Side-chain edits in a nanobody against a MarR family regulator

The target is a bacterial DNA-binding transcriptional regulator of the MarR family. The site is largely helical, with an adjoining loop, and mixes charged side chains with small hydrophobic patches.

Target sequence: MSMRKMNVSSGEAWIGYSLKITQHRLRQRLEAELAGTGVSAAQNAVLLAIDENPQISNASLARAAFVTPQSMQGMLVTLERDGFITRTPHPEHGRIIMTELTDKGKAAARAGIIAAETVERRMLSGLTGDETRLLDSLLRRCADALEGE

Starting nanobody sequence: QVQLQESGGGLVQAGGSLRLSCTTSGFTPGISFVSWFRQAPGEEREFVGEISSNLGIERYADSVKGRFTISRDNAKNTFYLQMNSLKTEDTAVYYCARRPPGVYGGTDPEYFDPWGQGTQVTVSS

Co-folded model of the target and the binder:
């Protein structure tokens, strides 16, 4: 059933829908901020995961980026072709592939972090510091409730 | 298993300098942010600064900007917090902590895991 049918007791608020709209606009803004970098938000997340673990497997990358293994393979091919990463055999363990960021990849990853911070700042620009702290606390509590505790 | 260990704390006179070390293990070479926090008695942990050498990112809290510098010795898996022009207000237990991948910003201690055990820095007048 759609979220529109749920009846909320105070002021007819539907927090789930507010979250959906907010996340959608956040994603759209982040993609716009990344447009000049040559990578998508999903690709940027992959670059950051590679930077943390150059020996990371395709399967682990897919899980970390919340994509299918097939989608991850395509991303890696594209990232390598476009010069963001290099993939070479491990010098001592030839069956292990070392995936490393190029200078272009590092620049894109840095730009991605800056973009995310810019979007965060814009999203919160109408809030006081107290409101921001409360919002974060409330969202964490909602997220914990959905985890099945 | 990722582990962090601070060292180098001690007693120092106001105006003096001290360098803390954070030795890391379980981190893959070429990672990633290491952050420093501090906690004065009766206070919450507050962000001091962080670095990603590989990505060329440095961030510092306004209260320490210009006086504290974070650096890395990749050969030893060690990060340093160089503290200059120390003030009595800098007295605290200092911790290093890892910012998990995918957490791009924010300085709330709840975003960080794992943490070191802490090292005491005392600045006397």
């Amino acid at each position: 059933m759609s979220m529109r049918k749920m009846n909320v007791s105070s002021g007819e608020a539907w927090i789930g829908y507010s979250l959906k709209i907010t996340q959608h606009r956040l994603r759209q803004r982040l993609e716009a901020e990344l447009a000049g970098t040559g990578v998508s938000a999903a690709q940027n997340a992959v670059l950051l995961a590679i930077d943390e673990n150059p020996q990371i497997s395709n399967a682990s990358l897919a899980r970390a980026a919340f994509v299918t293994p097939q989608s991850m393979q395509g991303m890696l091919v594209t990232l390598e072709r476009d010069g963001f990463i290099t993939r070479t055999p491990h010098p001592e363990h030839g069956r292990i592939i070392m995936t490393e960021l190029t200078d272009k990849g590092k620049a894109a990853a840095r730009a991605g972090i800056i973009a995310a911070e810019t979007v965060e700042r814009r999203m919160l620009s109408g809030l006081t510091g107290d409101e921001t702290r409360l919002l974060d606390s409330l969202l964490r509590r909602c997220a914990d409730a959905l985890e099945g505790e | 298993q990722v582990q962090l260990q601070e060292s180098g704390g001690g007693l120092v006179q106001a105006g003096g300098s001290l360098r803390l070390s954070c030795t890391t293990s379980g981190f893959t070479p070429g990672i990633s942010f290491v952050s420093w926090f501090r906690q004065a008695p009766g206070e919450e942990r507050e962000f001091v600064g962080e670095i990603s050498s590989n990505l060329g990112i440095e961030r510092y809290a306004d209260s320490v900007k210009g006086r504290f510098t974070i650096s890395r010795d990749n050969a030893k898996n060690t990060f340093y917090l160089q503290m200059n022009s120390l003030k009595t207000e800098d007295t605290a237990v200092y911790y290093c902590a890892r910012r998990p991948p995918g957490v791009y910003g924010g300085t709330d201690p709840e975003y960080f895991d794992p943490w070191g055990q802490g090292t005491q820095v005392t600045v006397s007048s």

Residues are numbered sequentially along each chain, not by an antibody scheme, and belong to the binder unless marked as the target's. All structures and changes in binding described here come from computation, not measurement.

At the start, the first binding loop, CDR1, lies against target E52, P54 and I113. CDR2 reaches from target D51 to the helix bearing target K106, R110 and E117, while the contacts of CDR3 include target L48, E52 and R140.

The mutant P29→S + G105→I is predicted to bind more tightly than the starting design. G105 has no stable contact, whereas isoleucine rests against target A116, E117 and E120. Position 29 only grazes the target before and after. The new packing along the helix is the likelier source of the gain, though neither edit is tested alone. Both are carried forward.

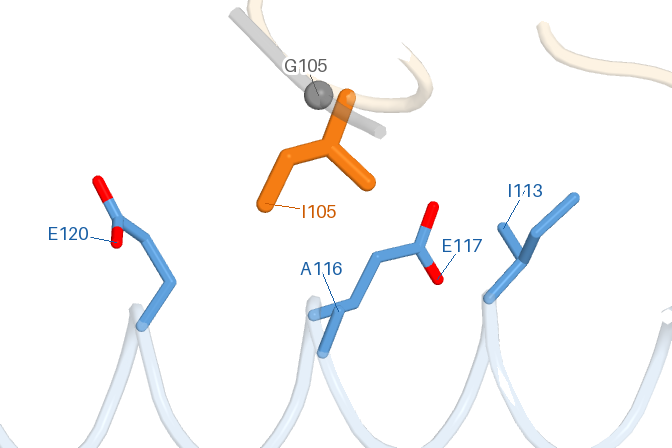
G105→I, with the old residue in gray, the new in orange, and target I113, A116, E117 and E120 in blue. Throughout, dashed lines are the polar contacts of just the one model drawn; the text counts only contacts that most of the models share.

In terms of predicted binding, S52→R is a large improvement over the best design so far. Serine makes no lasting contact, but the long arginine forms a salt bridge with target D51, hydrogen-bonds to the backbone of target L48 and lies against target I113. Nearby, S32 gains hydrogen bonds to the backbone of target D51 and E52, while F33 and Y104 leave target I113. Reach and positive charge probably both help beside this acidic patch. The edit is kept.

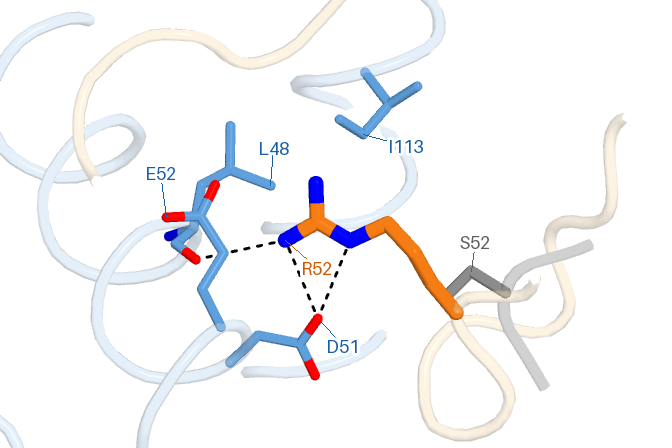
S52→R beside target L48, D51, E52 and I113.

V103→D weakens the computed affinity for the target. Unlike valine, the aspartate settles against target A45, but Y104 loses its packing with target A45 and L48, and R52 its bond to the target backbone. A carboxylate may be a poor neighbor for this nonpolar patch. V103 stays.

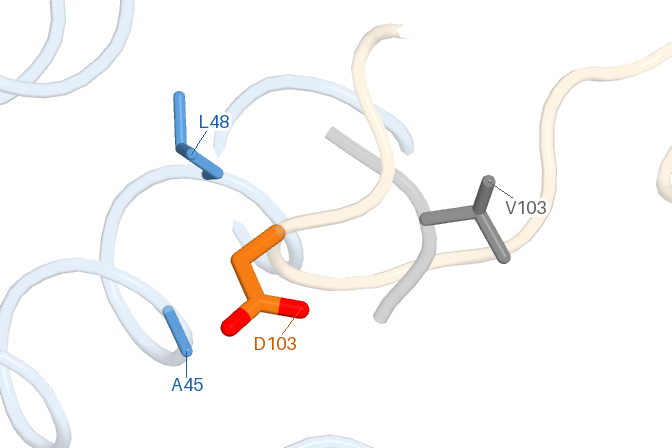
V103→D near target A45 and L48, with the old binder laid onto the new pose.

F33→V + E110→S is expected to make the binder tighter than the best design so far. Valine keeps the contact with target E52, and serine replaces a salt bridge to target R140 with a hydrogen bond. F27 now meets target N53 and Q55, and the T28 backbone bonds to target Q55, although R52 gives up its bonds to target L48 and D51. The smaller residue at 33 may let CDR1 settle against the target loop, but the two edits cannot be separated. Both are carried forward.

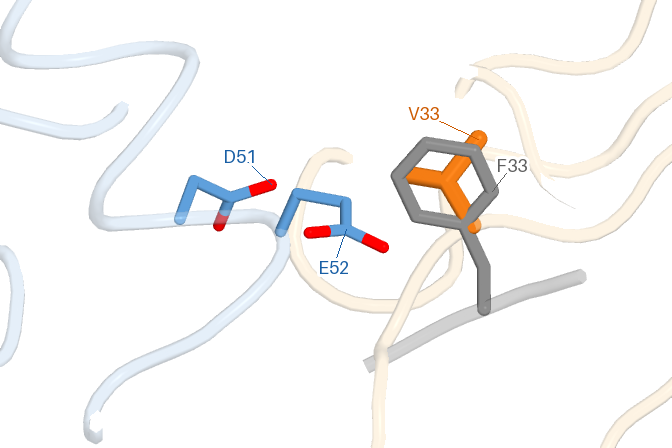
F33→V beside target D51 and E52.

In modelled binding, V33→L is a large step backward from the best design so far. Leucine still touches target E52, but I31 loses its packing there, S32 its backbone bond to that residue, and S29 its backbone bond to target Q55. Since the larger phenylalanine is accommodated in earlier designs, shape may matter more than size alone. V33 stays.

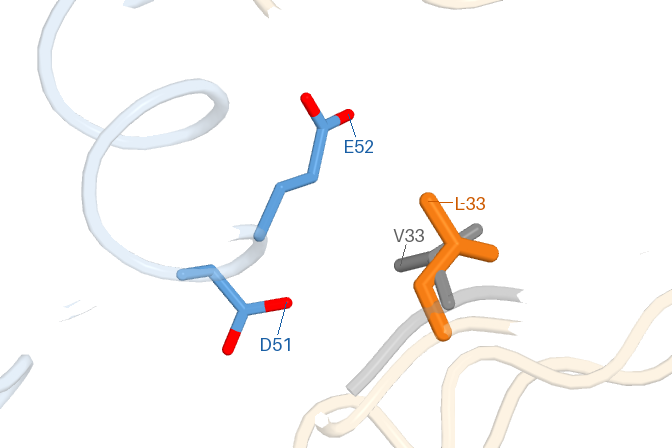
V33→L beside target D51 and E52.

R98→K + R99→Y sharply weakens the predicted affinity and is dropped. Beforehand, R98 forms a salt bridge with target E52, which R99 only brushes. The mutant cannot be placed reliably on the target, so its contacts are unknown. Lysine preserves the charge, suggesting that arginine's geometry matters, that tyrosine disturbs the loop, or both.

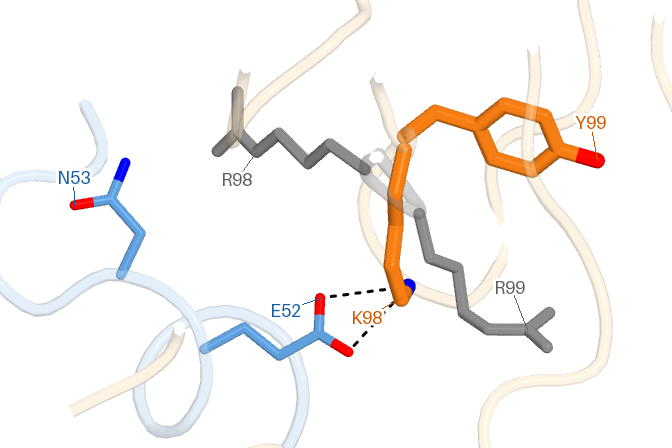
R98→K + R99→Y near target E52 and N53.

L55→K is predicted to make the binder far looser than the best design so far. Leucine nestles among target D51, K106, A109 and R110, with its backbone bonded to the last of these. The mutant has no dependable modelled position, but a likely difficulty is that lysine brings positive charge between basic target residues, where leucine offers nonpolar packing. L55 stays.

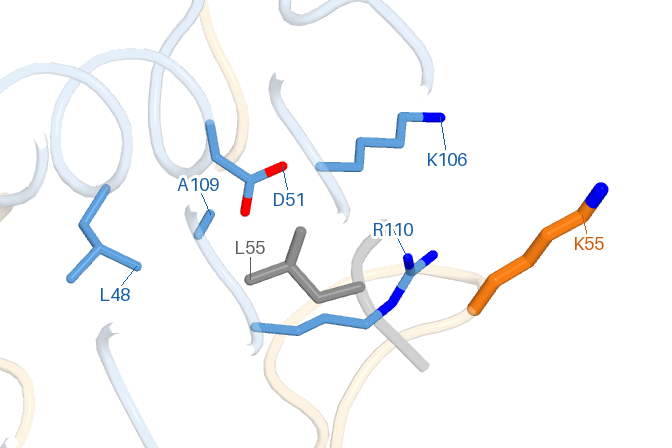
L55→K laid onto the earlier design's pose, among target L48, D51, K106, A109 and R110.

For predicted binding, R52→K + Y104→R is a major setback, and neither edit is kept. Lysine retains the contact with target I113 and adds a salt bridge to target E52. Arginine at 104, however, finds no steady partner, whereas tyrosine covers target A45 and L48 and bonds to the backbone of target A45. Losing the ring from this hydrophobic patch is a plausible cause, though the lysine may contribute.

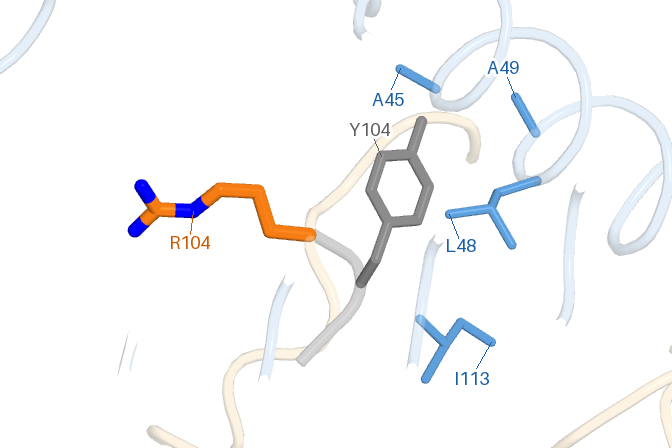
Y104→R near target A45, L48, A49 and I113.

T28→N + R99→S greatly lowers the computed affinity and is set aside. T28 hydrogen-bonds to target Q55 and H90, while R99 has only a glancing contact with target E52. No trustworthy arrangement emerges for the mutant. The threonine's bonds may be missed, or R99 may support the shape of CDR3.

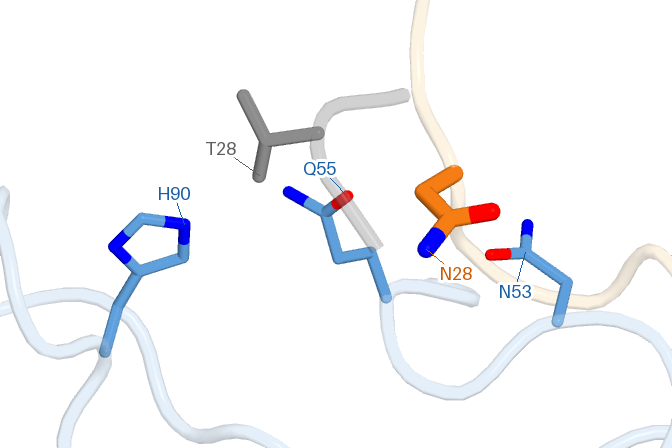
T28→N laid onto the earlier design's pose, near target N53, Q55 and H90.

N54→Y + L55→Y is expected to give a much looser binder than the best design so far. N54 hydrogen-bonds to the side chain and backbone of target D51, next to the packing supplied by L55. How the mutant would sit is uncertain, but adjacent aromatic rings may be too bulky for this space. Neither is kept.

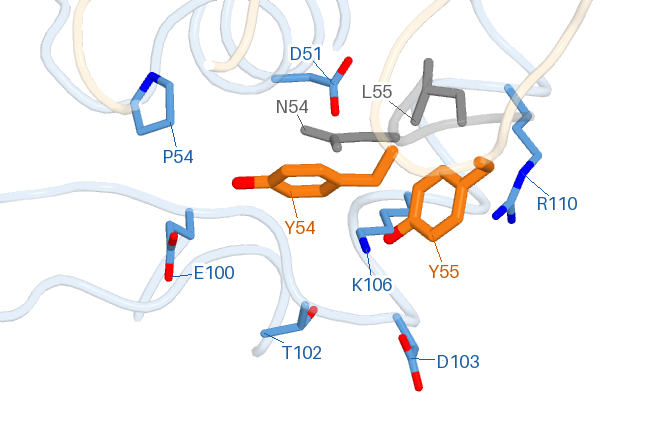
N54→Y + L55→Y laid onto the earlier design's pose, near target D51, P54, K106 and R110.

In terms of computed binding, I31→R is a step backward from the best design so far. Isoleucine simply leans on target E52, while arginine adds salt bridges to target D51 and E100 and bonds to the target backbone. Yet F27 comes away from target N53 and Q55, and T28 loses its backbone bond to target Q55. The new charge pairs apparently do not repay the disruption further along CDR1. I31 stays.

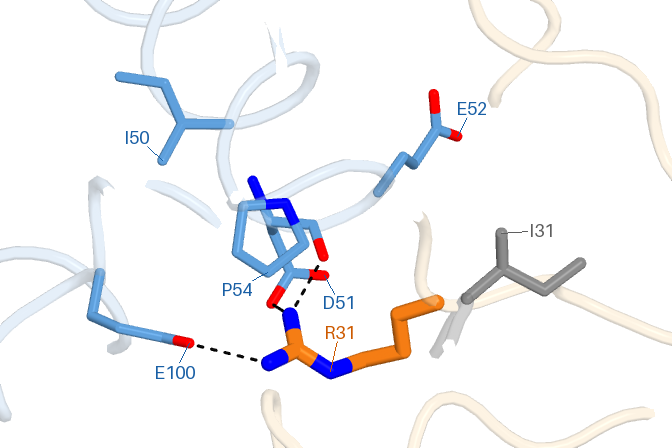
I31→R among target I50, D51, E52, P54 and E100.

S29→H + R98→Y strongly reduces the predicted affinity and is dropped. Histidine trades serine's side-chain bond to target Q55 for one to target N53 and packs more widely on that loop, while F27 loses its hold there. Tyrosine only skims target E52, the salt-bridge partner of R98. R52 picks up a bridge to that glutamate, seemingly without making up the loss.

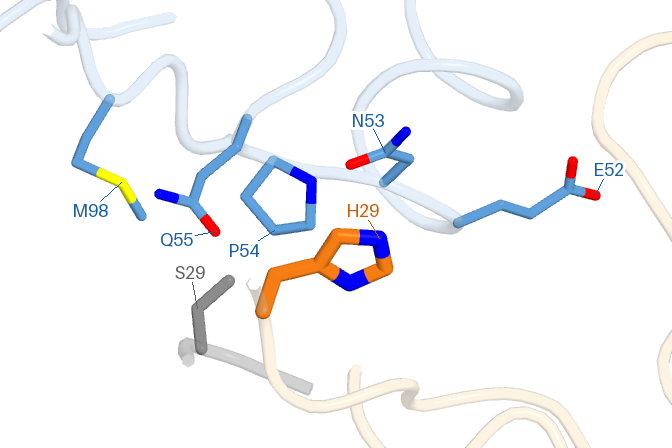
S29→H near target E52, N53, P54, Q55 and M98.

R98→Y alone is predicted to make the binder looser than the best design so far, so R98 stays. The salt bridge gives way to faint contact with target E52 and N53, and F27, S29 and I31 also lose contacts. This supports a role for the charge pair. The loss is smaller than in the preceding mutant, suggesting that histidine at 29 adds a cost there.

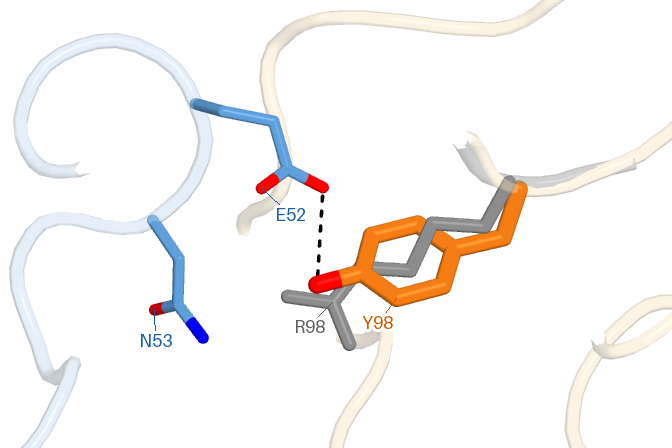
R98→Y beside target E52 and N53.

In modelled binding, S29→M + S110→A falls far behind the best design so far and is discarded. Methionine reaches target H90 and M98 but lacks serine's side-chain bond to target Q55, and F27 again leaves the target loop. Alanine loses the hydrogen bond to target R140. Each edit removes a bonding hydroxyl, and either could account for the decline.

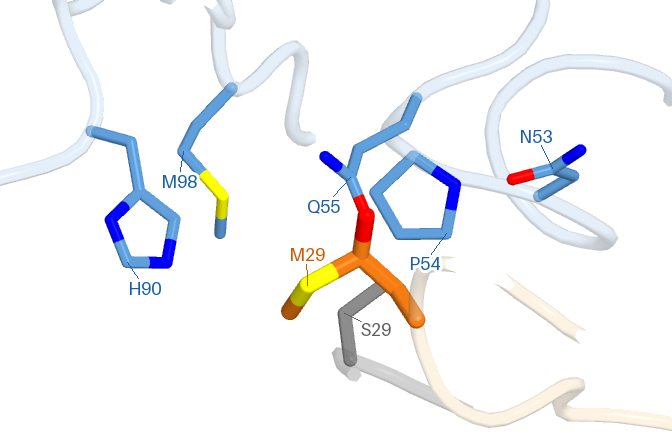
S29→M near target N53, P54, Q55, H90 and M98.

I31→T + Y111→N greatly weakens the expected affinity and is not kept. Threonine exchanges packing against target E52 for a bond to the backbone of target D51. Asparagine loses tyrosine's hydrogen bond to target D136 and scarcely reaches target R140. Smaller polar residues seem to sacrifice useful packing in both places, though their shares of the loss are unknown.

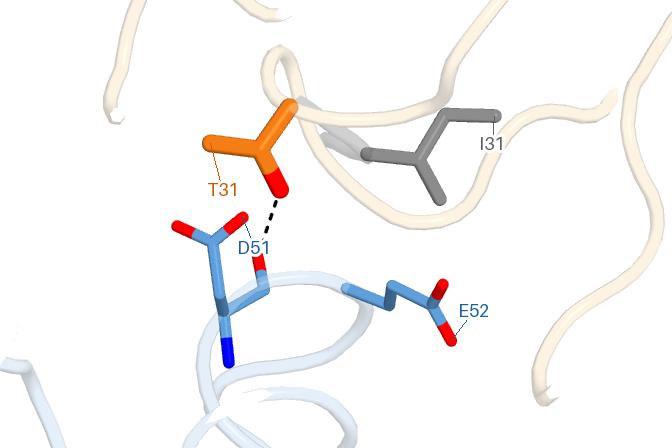
I31→T beside target D51 and E52.

S32→H + L55→N is predicted to leave the binder far looser than the best design so far. S32 ordinarily hydrogen-bonds to target D51 and the backbone of target E52, and L55 fills the space beside target K106 and A109. With no reliable placement for the mutant, crowding by histidine and lost hydrophobic packing at 55 are only possibilities. Both edits are dropped.

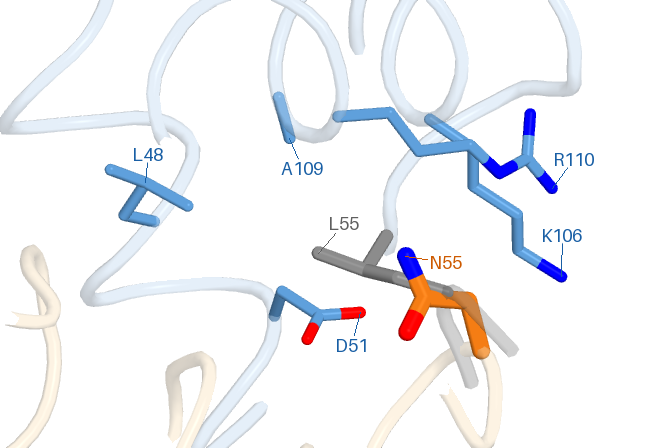
L55→N laid onto the earlier design's pose, among target L48, D51, K106, A109 and R110.

In terms of predicted binding, S32→K + Y104→F is a step backward and is set aside. Despite its complementary charge, lysine only grazes target D51 and E52, and serine's hydrogen bonds disappear. Phenylalanine preserves the packing against target A45 and L48 but has no hydroxyl to bond to the target backbone. Lost hydrogen bonds at either position could explain the result.

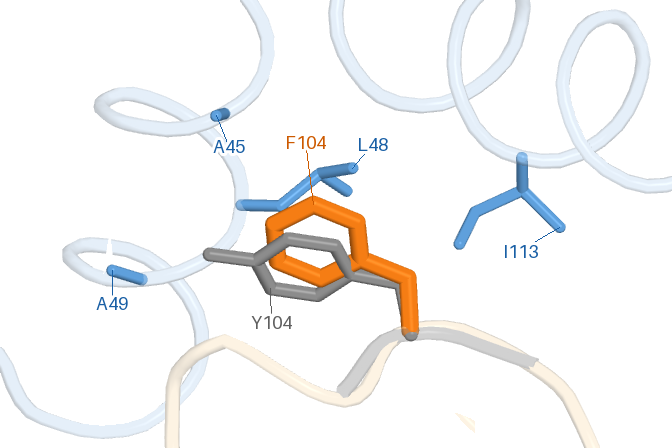
Y104→F near target A45, L48, A49 and I113.

S32→G + L55→V sharply lowers the computed affinity relative to the best design so far, and neither edit is kept. Glycine loses serine's bonds to target D51 and E52, and the shorter valine retains only target K106 among leucine's partners. Both probably leave the surface around target D51 less well fitted.

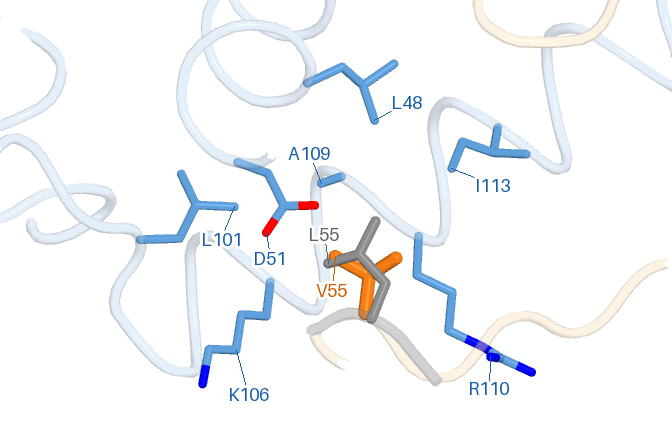
L55→V among target L48, D51, K106, A109 and R110.

The best design overall carries P29→S + F33→V + S52→R + G105→I + E110→S. It is predicted to bind far more tightly than the start, and its interface is modelled with confidence.

Final sequence: QVQLQESGGGLVQAGGSLRLSCTTSGFTSGISVVSWFRQAPGEEREFVGEIRSNLGIERYADSVKGRFTISRDNAKNTFYLQMNSLKTEDTAVYYCARRPPGVYIGTDPSYFDPWGQGTQVTVSS

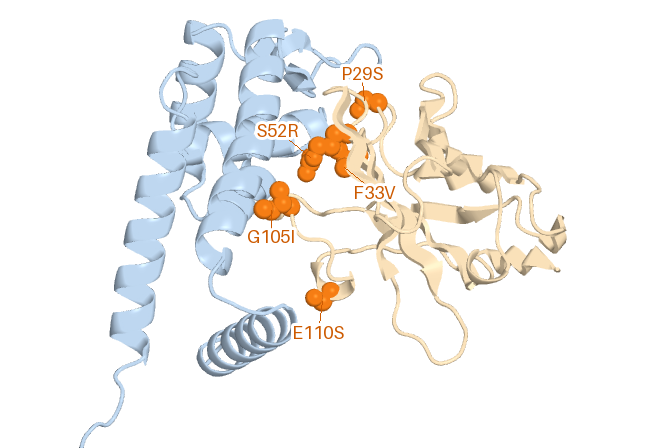
The whole final complex, with the target pale blue, the binder pale orange and the side chains that differ from the start as orange spheres.

The predictions favor a binder that fits CDR1 closely along target D51 to Q55. Small hydrogen-bonding side chains at T28, S29 and S32 serve this stretch, with nonpolar support from F27, I31 and a compact V33. N54 bonds to target D51, and R98 pairs with target E52. On the helices, the preference is for a long arginine at 52 against target I113, leucine at 55 between target K106 and R110, tyrosine at 104 over target A45 and L48, and isoleucine at 105 beside target A116. S110 and Y111 meet target R140. Several of these preferences rest on paired edits and are correspondingly less certain.

The predictions disfavor lysine at 55, aspartate at 103, leucine at 33 and loss of the arginine at 98. They also argue against larger side chains at 29 and 31, whose added contacts come with a loss of fit elsewhere in CDR1.